The target is the molybdopterin synthase sulfur carrier subunit from Actinomycetes.

Target sequence: MAGSQLTVRYFAAARAAAGTGEETVEATGSVDELVDVLVAVHGERLAHVLKVASFLVDGTAWHDHQAPLPAGVTVDVLPPFAGG

Starting minibinder sequence: SPANKRKFKKVLRRVIKFVSDQPGLAEILSTILGQVDAMSNQNAKDLATFLIFILEAQKKKGPEEAEKERLKAELRELVNAFEAEVAEERARAQ

The predicted pose of the binder on its target:
């Protein structure tokens, strides 16, 4: 059975913490739920990055992390880019 | 290099103007613009790559499509420039 999926793209410190620049995951109902899934897969290094990241959904800024998240979208994880 | 970062800031300002009909995105990119001088070369390369992805997602027509393609081309040059600087940093660390 093919479930609905999301594409997640990671940049800067998020890419380093996830160990990849892109992955697909099973669709979640919100960014908050997505974050829980990503932390379960990747661990606390990514969890710390995600606390300070901005999220885009299909190129649109997504500020309400509890808002309904459509299936099939691409989510961009944008932590601070300053520093190392 | 400072020169590449100055060029990148000019391109990023044009991207922000290009997406000005999306205030949330424009605000995020404006915050990032303030971080460019402090970025590592790897993070600058990542940001330039991200901007190409963002531009590819913008559905534009007419003169805006031409500007989109010009911005993407300039960003590809910056990706190459920052990648070369990353390689130089690794060579110096040997």
């Amino acid at each position: 059975m093919a479930g609905s999926q999301l594409t997640v793209r990671y940049f800067a410190a998020a890419r380093a913490a996830a160990g990849t620049g892109e992955e697909t995951v099973e669709a979640t109902g919100s960014v908050d739920e997505l974050v829980d899934v990503l932390v379960a897969v990747h661990g606390e290094r990514l969890a710390h990055v995600l606390k300070v990241a901005s999220f885009l959904v299909d190129g649109t800024a997504w500020h309400d992390h509890q808002a309904p998240l459509p299936a099939g979208v691409t989510v961009d994880v944008l932590p601070p880019f300053a520093g190392g | 290099s400072p020169a590449n970062k100055r060029k990148f800031k000019k391109v990023l300002r044009r991207v922000i103007k290009f997406v000005s009909d999306q205030p949330g995105l424009a605000e995020i990119l404006s915050t990032i613009l303030g971080q460019v001088d402090a970025m590592s070369n790897q993070n600058a390369k990542d940001l330039a790559t991200f901007l190409i992805f963002i531009l590819e997602a913008q559905k534009k027509k007419g003169p805006e499509e031409a500007e989109k393609e010009r911005l993407k081309a300039e960003l590809r040059e910056l990706v190459n420039a920052f990648e070369a600087e990353v390689a130089e940093e690794r060579a110096r660390a040997q």

All structures and outcomes here were computed rather than measured, with each mutation judged by comparing predicted interfaces.

## Q35W

Q35, in the binder's second helix, lay against the target's A82 and hydrogen-bonded to the backbone of F81 and A82. Replacing it with tryptophan was predicted to be strongly deleterious, and the mutant could not be placed reliably on the target. A glutamine amide can both donate and accept hydrogen bonds, and the bulky indole probably could not reproduce that fit along the target's backbone.

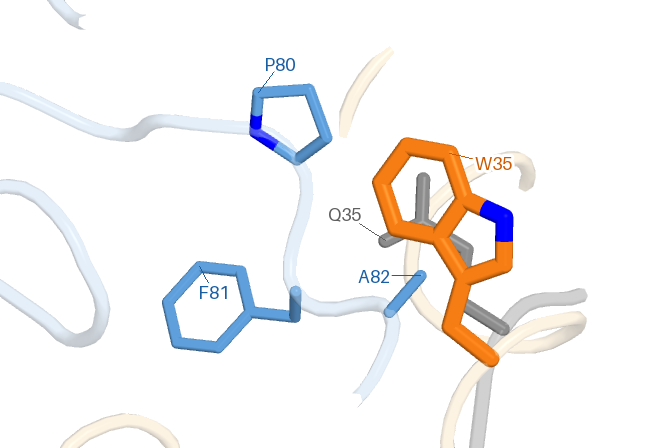
Q35W, with the old side chain in gray, the new one in orange and target residues P80, F81 and A82 in blue. These views use one predicted model apiece and draw its polar contacts as dashes; a bond that most other predictions lack is treated as absent in the text.

## F8L

F8 sat in the binder's first helix and made no consistent contact with the target. With leucine there, predicted affinity rose sharply, making this the best design so far. L8 did not engage the target either, so the contacts do not explain the gain. One possibility is that leucine suited the packing of the binder's own helices.

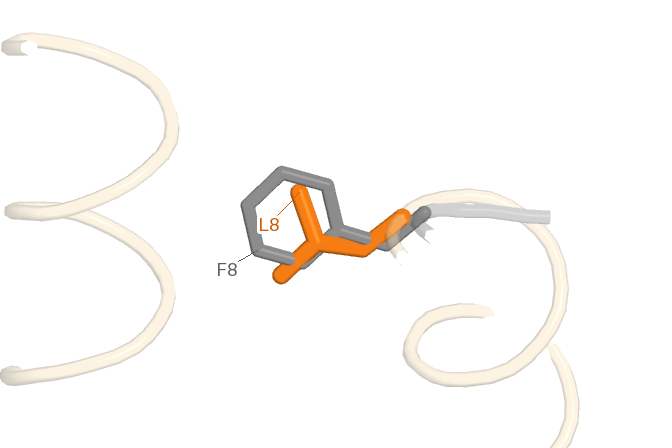
F8L, with no target residue near enough to be drawn.

## Q22D/K45V

The binder's loop residue Q22 only grazed the target's G59, while K45, in helix 3, had no lasting partner on the target. The double mutant outperformed the best design so far in silico, and both mutations were carried forward. D22 formed a hydrogen bond to the backbone of the target's A61, and V45 stayed out of the interface. The new bond is a tempting explanation, but this comparison cannot separate the two mutations.

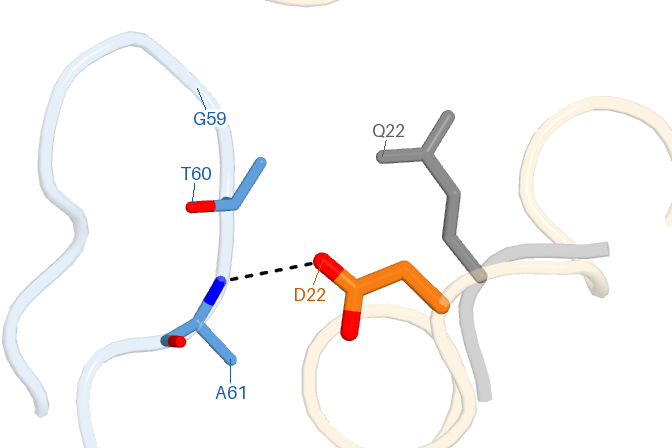
Q22D beside target residues G59, T60 and A61.

## D46T/F53Q

In helix 3, D46 touched the target's F11, hydrogen-bonded to the backbone of A12 and formed a salt bridge with R15. The binder's F53 rested against the target's R9 and F11. Changing both was predicted to weaken binding greatly.

T46 kept only the F11 contact, and Q53 exchanged aromatic packing for a hydrogen bond to R9. Contacts shifted elsewhere too, with the binder's Q35 losing its bond to the target's A82. The missing charge, the missing ring or both could have been responsible.

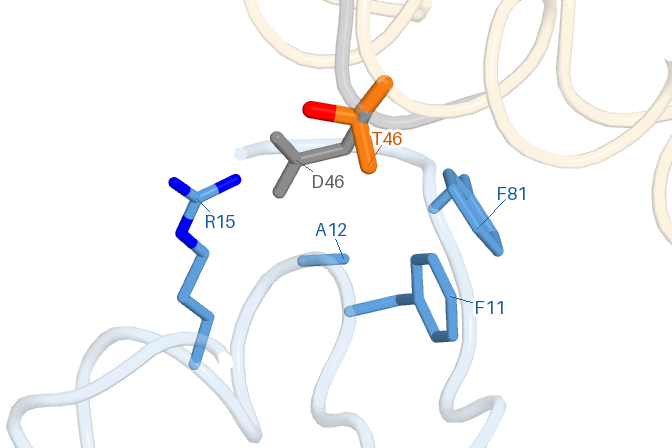
D46T among target residues F11, A12, R15 and F81.

## F50A

F50, in helix 3, spread its ring across the target's F11, L56, D76 and L78. Cutting it back to alanine was predicted to be beneficial, and the mutation joined the best design so far.

A50 reached only F11. However, the binder's D46 now nestled against the target's A12, and the binder's Q58 bonded to the backbone of the target's G59, which lost its contact with the binder's I54. The large ring may have crowded the interface, with alanine letting the helix settle more comfortably.

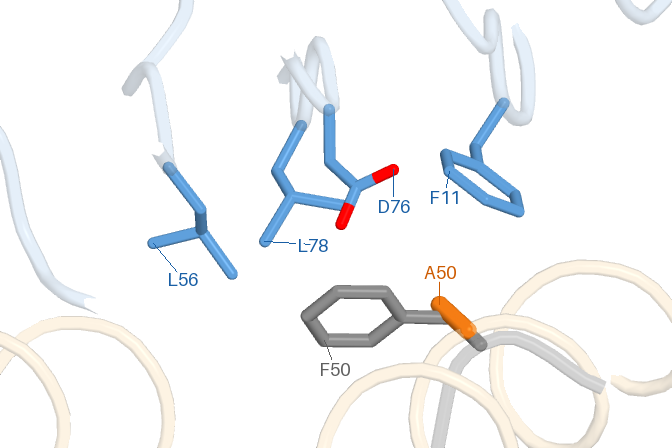
F50A facing target residues F11, L56, D76 and L78.

## Q42E

Q42, early in helix 3, leaned on the target's R15. The change to glutamate was predicted to be neutral and was not kept. Although it put a negative charge near an arginine, E42 only brushed R15 and formed no salt bridge. Opposite charges need suitable geometry to pair.

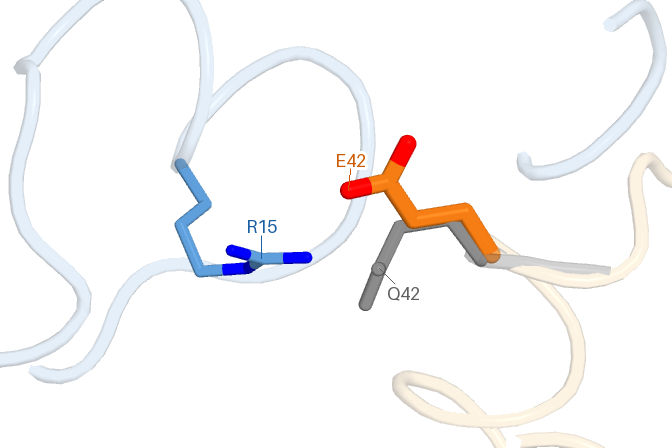
Q42E next to the target's R15.

## L47K

L47, in helix 3, made a hydrophobic contact with the target's F81. Lysine in its place was predicted to destabilize the complex severely, and no dependable binding arrangement emerged. The likely cause was the cost of drawing a charged amine out of water into a spot suited to a nonpolar side chain.

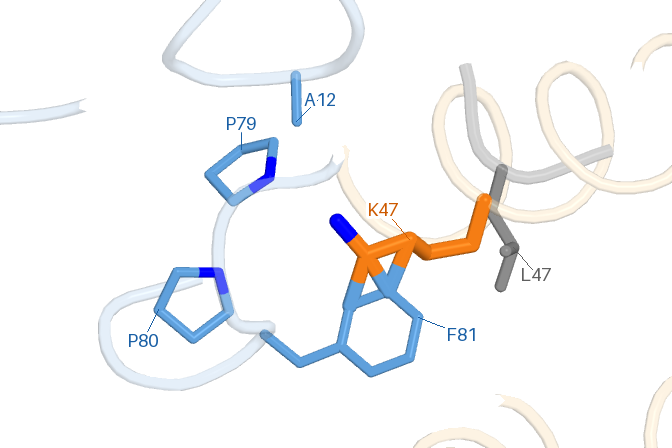
L47K with target residues A12, P79, P80 and F81.

## N43L

N43, in helix 3, sat against the target's A12 and hydrogen-bonded to the backbone of F81. Predicted affinity fell when it became leucine. L43 preserved the A12 contact, but its side chain could not form the hydrogen bond, which probably accounted for part of the loss. The binder's Q42 and D46 also lost their contacts with the target's R15 and F11, respectively.

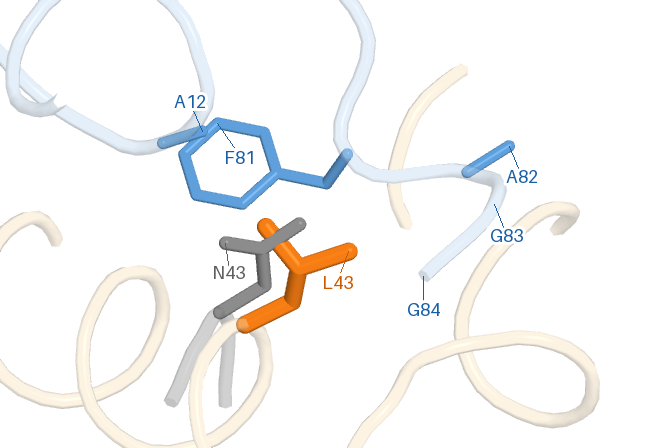
N43L near the target's A12 and the stretch from F81 to G84.

## A38G

A38, at the end of helix 2, made only glancing contact with the target's A82. Glycine left predicted affinity about the same, so alanine stayed. The backbone of G38 hydrogen-bonded to that of the target's G83, but any benefit may have been offset by glycine's greater flexibility.

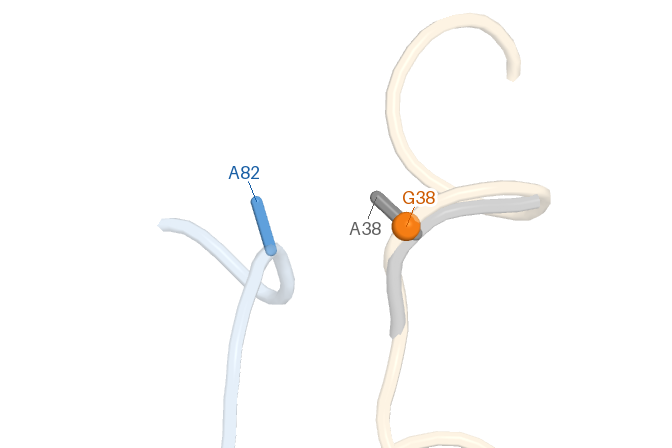
A38G alongside the target's A82.

## A57S

A57, at the end of helix 3, skimmed the target's D58 and G59. Serine was predicted to be neutral and was not adopted. S57 made the same faint contacts, while the neighbouring binder residue Q58 lost its hydrogen bond to G59. That suggests the bond was not a major support for the complex.

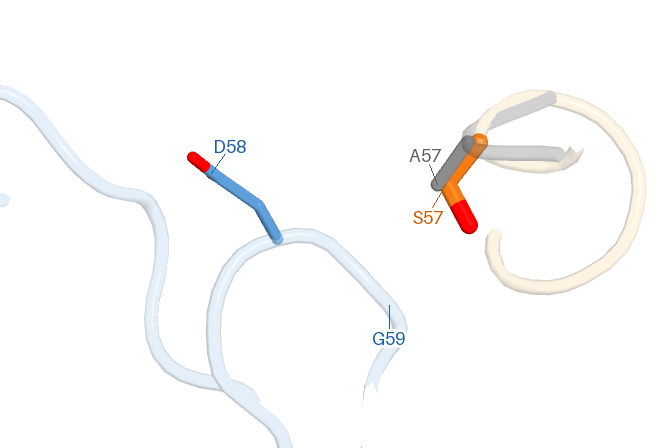
A57S beside target residues D58 and G59.

## N43E

This mutant put glutamate in place of N43, the binder residue that linked the target's A12 with the backbone of F81. It underperformed the best design so far by a wide margin in silico.

E43 and the binder's D46 both came to lie against F81, but position 43 lost its backbone bond and its A12 contact. As with leucine, the binder's Q42 and D46 slipped from the target's R15 and F11. Neither replacement has a side chain that normally donates a hydrogen bond, and glutamate may have added the penalty of a negative charge close to D46.

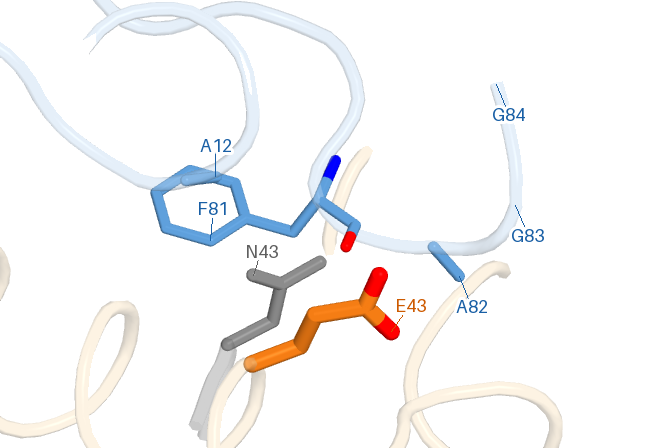
N43E with the target's A12 and residues F81 through G84.

## Q35I/D46I

The binder's Q35 bonded to the target backbone at F81 and A82, while D46 engaged the target's F11, A12 and R15. Isoleucine at both positions was predicted to be highly deleterious, leaving no trustworthy model of the complex. Isoleucine's side chain can supply neither hydrogen bonds nor a salt bridge, a plausible reason for the loss, though each mutation's share is unknown.

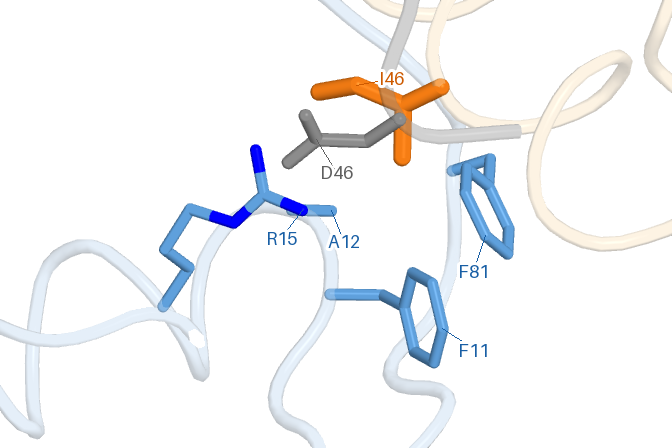
D46I surrounded by target residues F11, A12, R15 and F81.

## Q42F

Here the binder's Q42, which rested on the target's R15, became phenylalanine. Predicted binding was essentially unchanged, and glutamine was retained. F42 lay against R15 much as Q42 had. With an amide, an acid and an aromatic ring all faring alike, this position appeared to be tolerant.

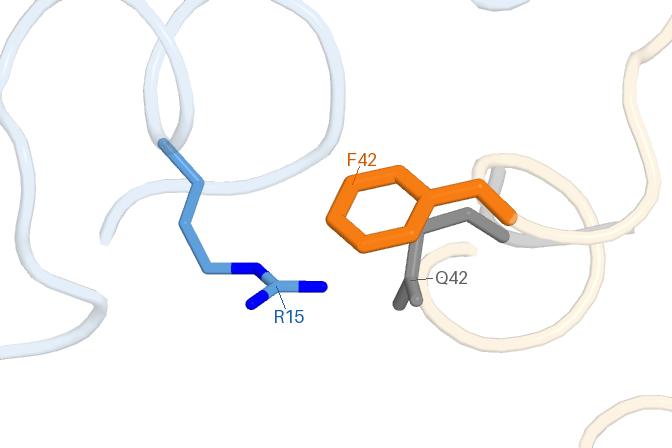
Q42F beside the target's R15.

## G24Y/L47R

G24, at the start of helix 2, was just within reach of the target's A61 and H63, and the binder's L47 met the ring of the target's F81. Predicted affinity fell steeply with this pair, and the binder's placement became too uncertain to assign contacts. The result echoed L47K, again suggesting that a positive charge was unwelcome beside F81, although the tyrosine may also have contributed.

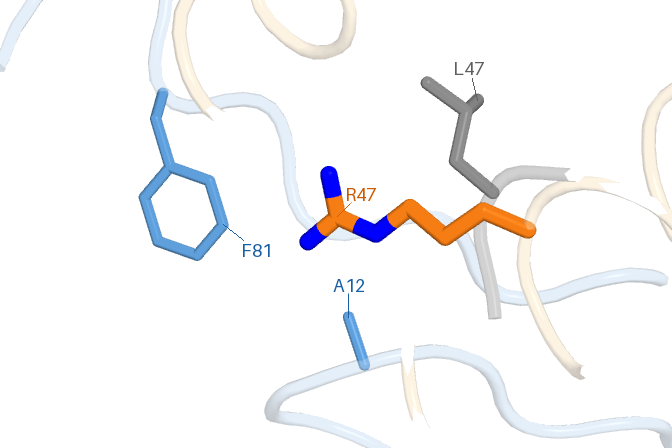
L47R with target residues A12 and F81.

## D22Q

D22 hydrogen-bonded to the backbone of the target's A61, and this mutant restored the binder's original glutamine. The reversal was predicted to be neutral, so D22 remained.

Q22 lost that bond and only grazed the target's G59 and T60, while the binder's N43 gained a bond to the backbone of the target's G83. Aspartate therefore seemed dispensable. This hints that K45V mattered in the earlier pair, but F50A had since changed the background, and K45V was never tested alone.

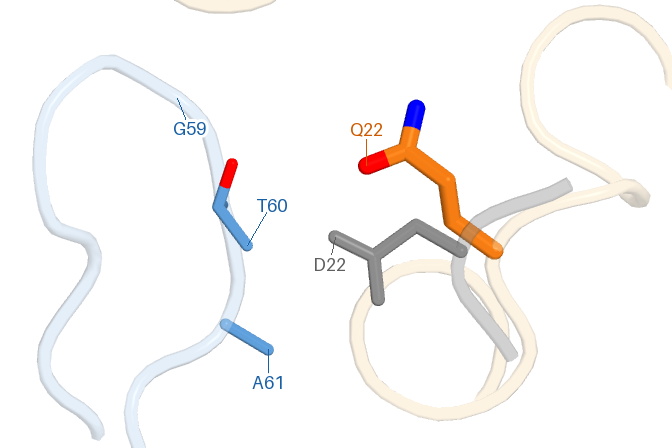
D22Q near target residues G59, T60 and A61.

## G24I/L25F

In helix 2, G24 lightly touched the target's A61 and H63, and its neighbour L25 sat against the target's L56. Enlarging both was predicted to weaken binding.

I24 reached H63, and F25 covered the target's L56, G59, T60 and A61. Among other shifts, the binder's D22 and Q58 lost their bonds to the target backbone, and Q42 left the target's R15. The added bulk may have nudged the binder out of position, at a cost the extra contacts did not repay.

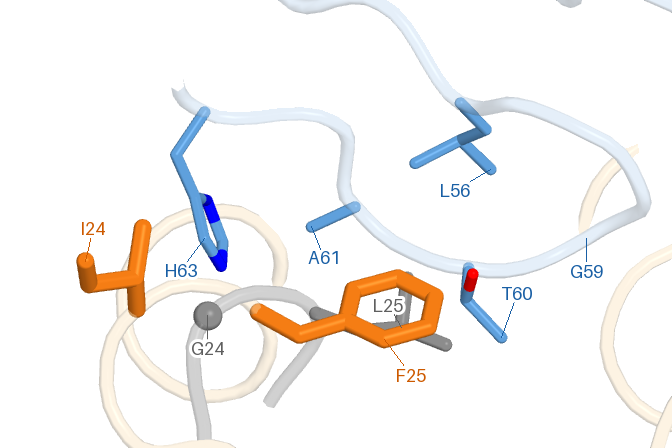
L25F and G24I with target residues L56, G59, T60, A61 and H63.

## I28Y/A50L

I28, in helix 2, contacted the target's S54, and A50, in helix 3, contacted the target's F11. Together these mutations were predicted to destabilize the complex greatly.

Y28 kept S54, reached the target's L78 and hydrogen-bonded to the backbone of P79, while L50 touched the target's F11, L78 and F81. Meanwhile, the contacts gained with F50A disappeared. Both larger side chains converged on L78, so overcrowding is a reasonable inference, though neither can be blamed alone.

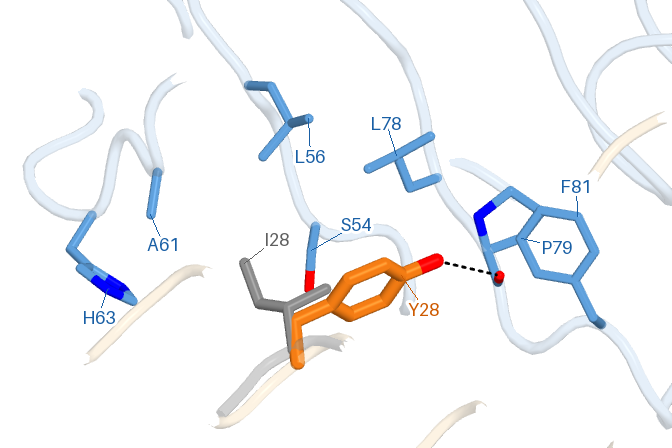
I28Y amid target residues including S54, L78, P79 and F81.

## G24H/I28N

This pair changed the binder's G24, on the fringe of the target's A61 and H63, and I28, which lay on the target's S54. The mutant underperformed in silico. H24 settled against H63, but N28 made only faint contact with S54 and A61. Losing isoleucine's nonpolar packing may have hurt, as may adding a side chain at position 24.

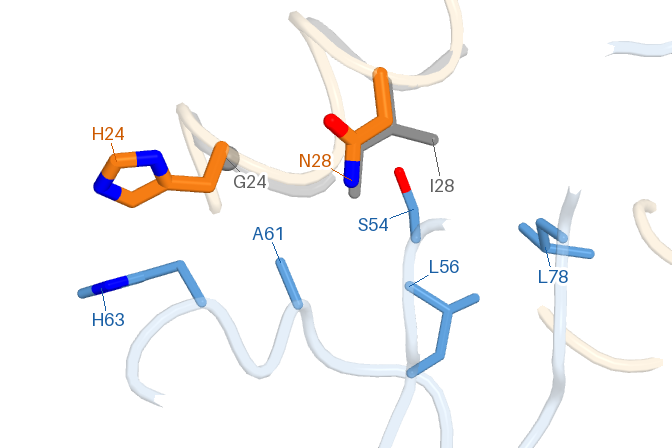
I28N and G24H with target residues S54, L56, A61, H63 and L78.

## L25K/D46P

The binder's L25 provided a hydrophobic contact with the target's L56, and D46 tied helix 3 to the target's F11, A12 and R15. The double mutation was predicted to be severely deleterious, and no convincing bound structure was found. Either change could explain it: lysine put a charge opposite a leucine, while proline removed the carboxylate and probably disturbed the helix.

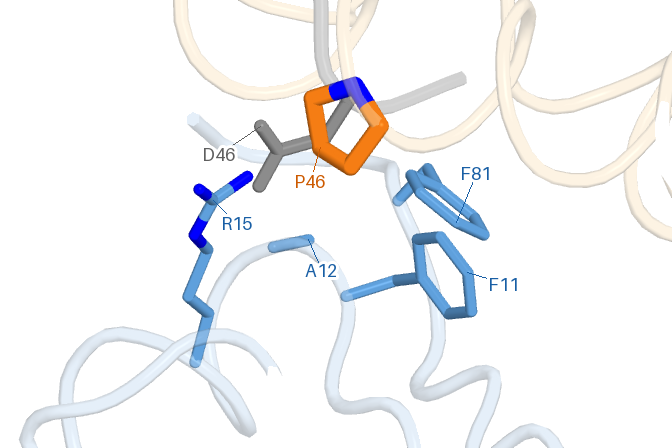
D46P near target residues F11, A12, R15 and F81.

## What this target wants from a binder

The best design overall was F8L/Q22D/K45V/F50A. It far outperformed the starting design in silico, and its interface was predicted with confidence.

Final sequence: SPANKRKLKKVLRRVIKFVSDDPGLAEILSTILGQVDAMSNQNAVDLATALIFILEAQKKKGPEEAEKERLKAELRELVNAFEAEVAEERARAQ

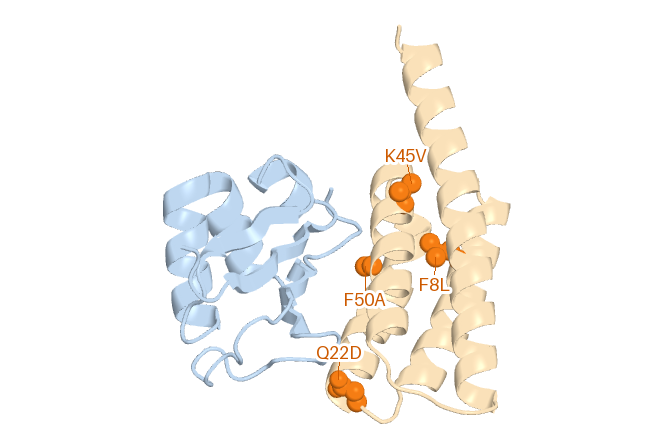
The whole final complex, with the target in pale blue, the binder in pale orange and side chains that differ from the start as orange spheres.

The predictions favor a nonpolar patch around the target's F81, supplied by the binder's I32, M39 and L47. Only L47 was varied, and both mutants with a positive charge there fared very poorly. The binder's L25 and I54 extended the packing to the target's L56, with I28 on the target's S54 and F53 on its R9 and F11, although none was tested alone.

Around that patch, the predictions favor precisely placed polar groups: the amides of binder residues Q35 and N43 on the target backbone around F81, and the carboxylate of D46 between the target's A12 backbone and R15. Every mutant that altered one of these binder residues lost predicted affinity, though D46 was only changed in pairs.

Binder position 50 did best with a small alanine, and away from the interface, position 8 favored leucine over phenylalanine. Positions 22, 38, 42 and 57 tolerated the alternatives tried. The predictions argue against charging the hydrophobic contacts, giving up the central hydrogen bonds, or adding bulk in combination at positions 24, 25, 28 and 50, where touching more of the target repeatedly came with weaker predicted binding.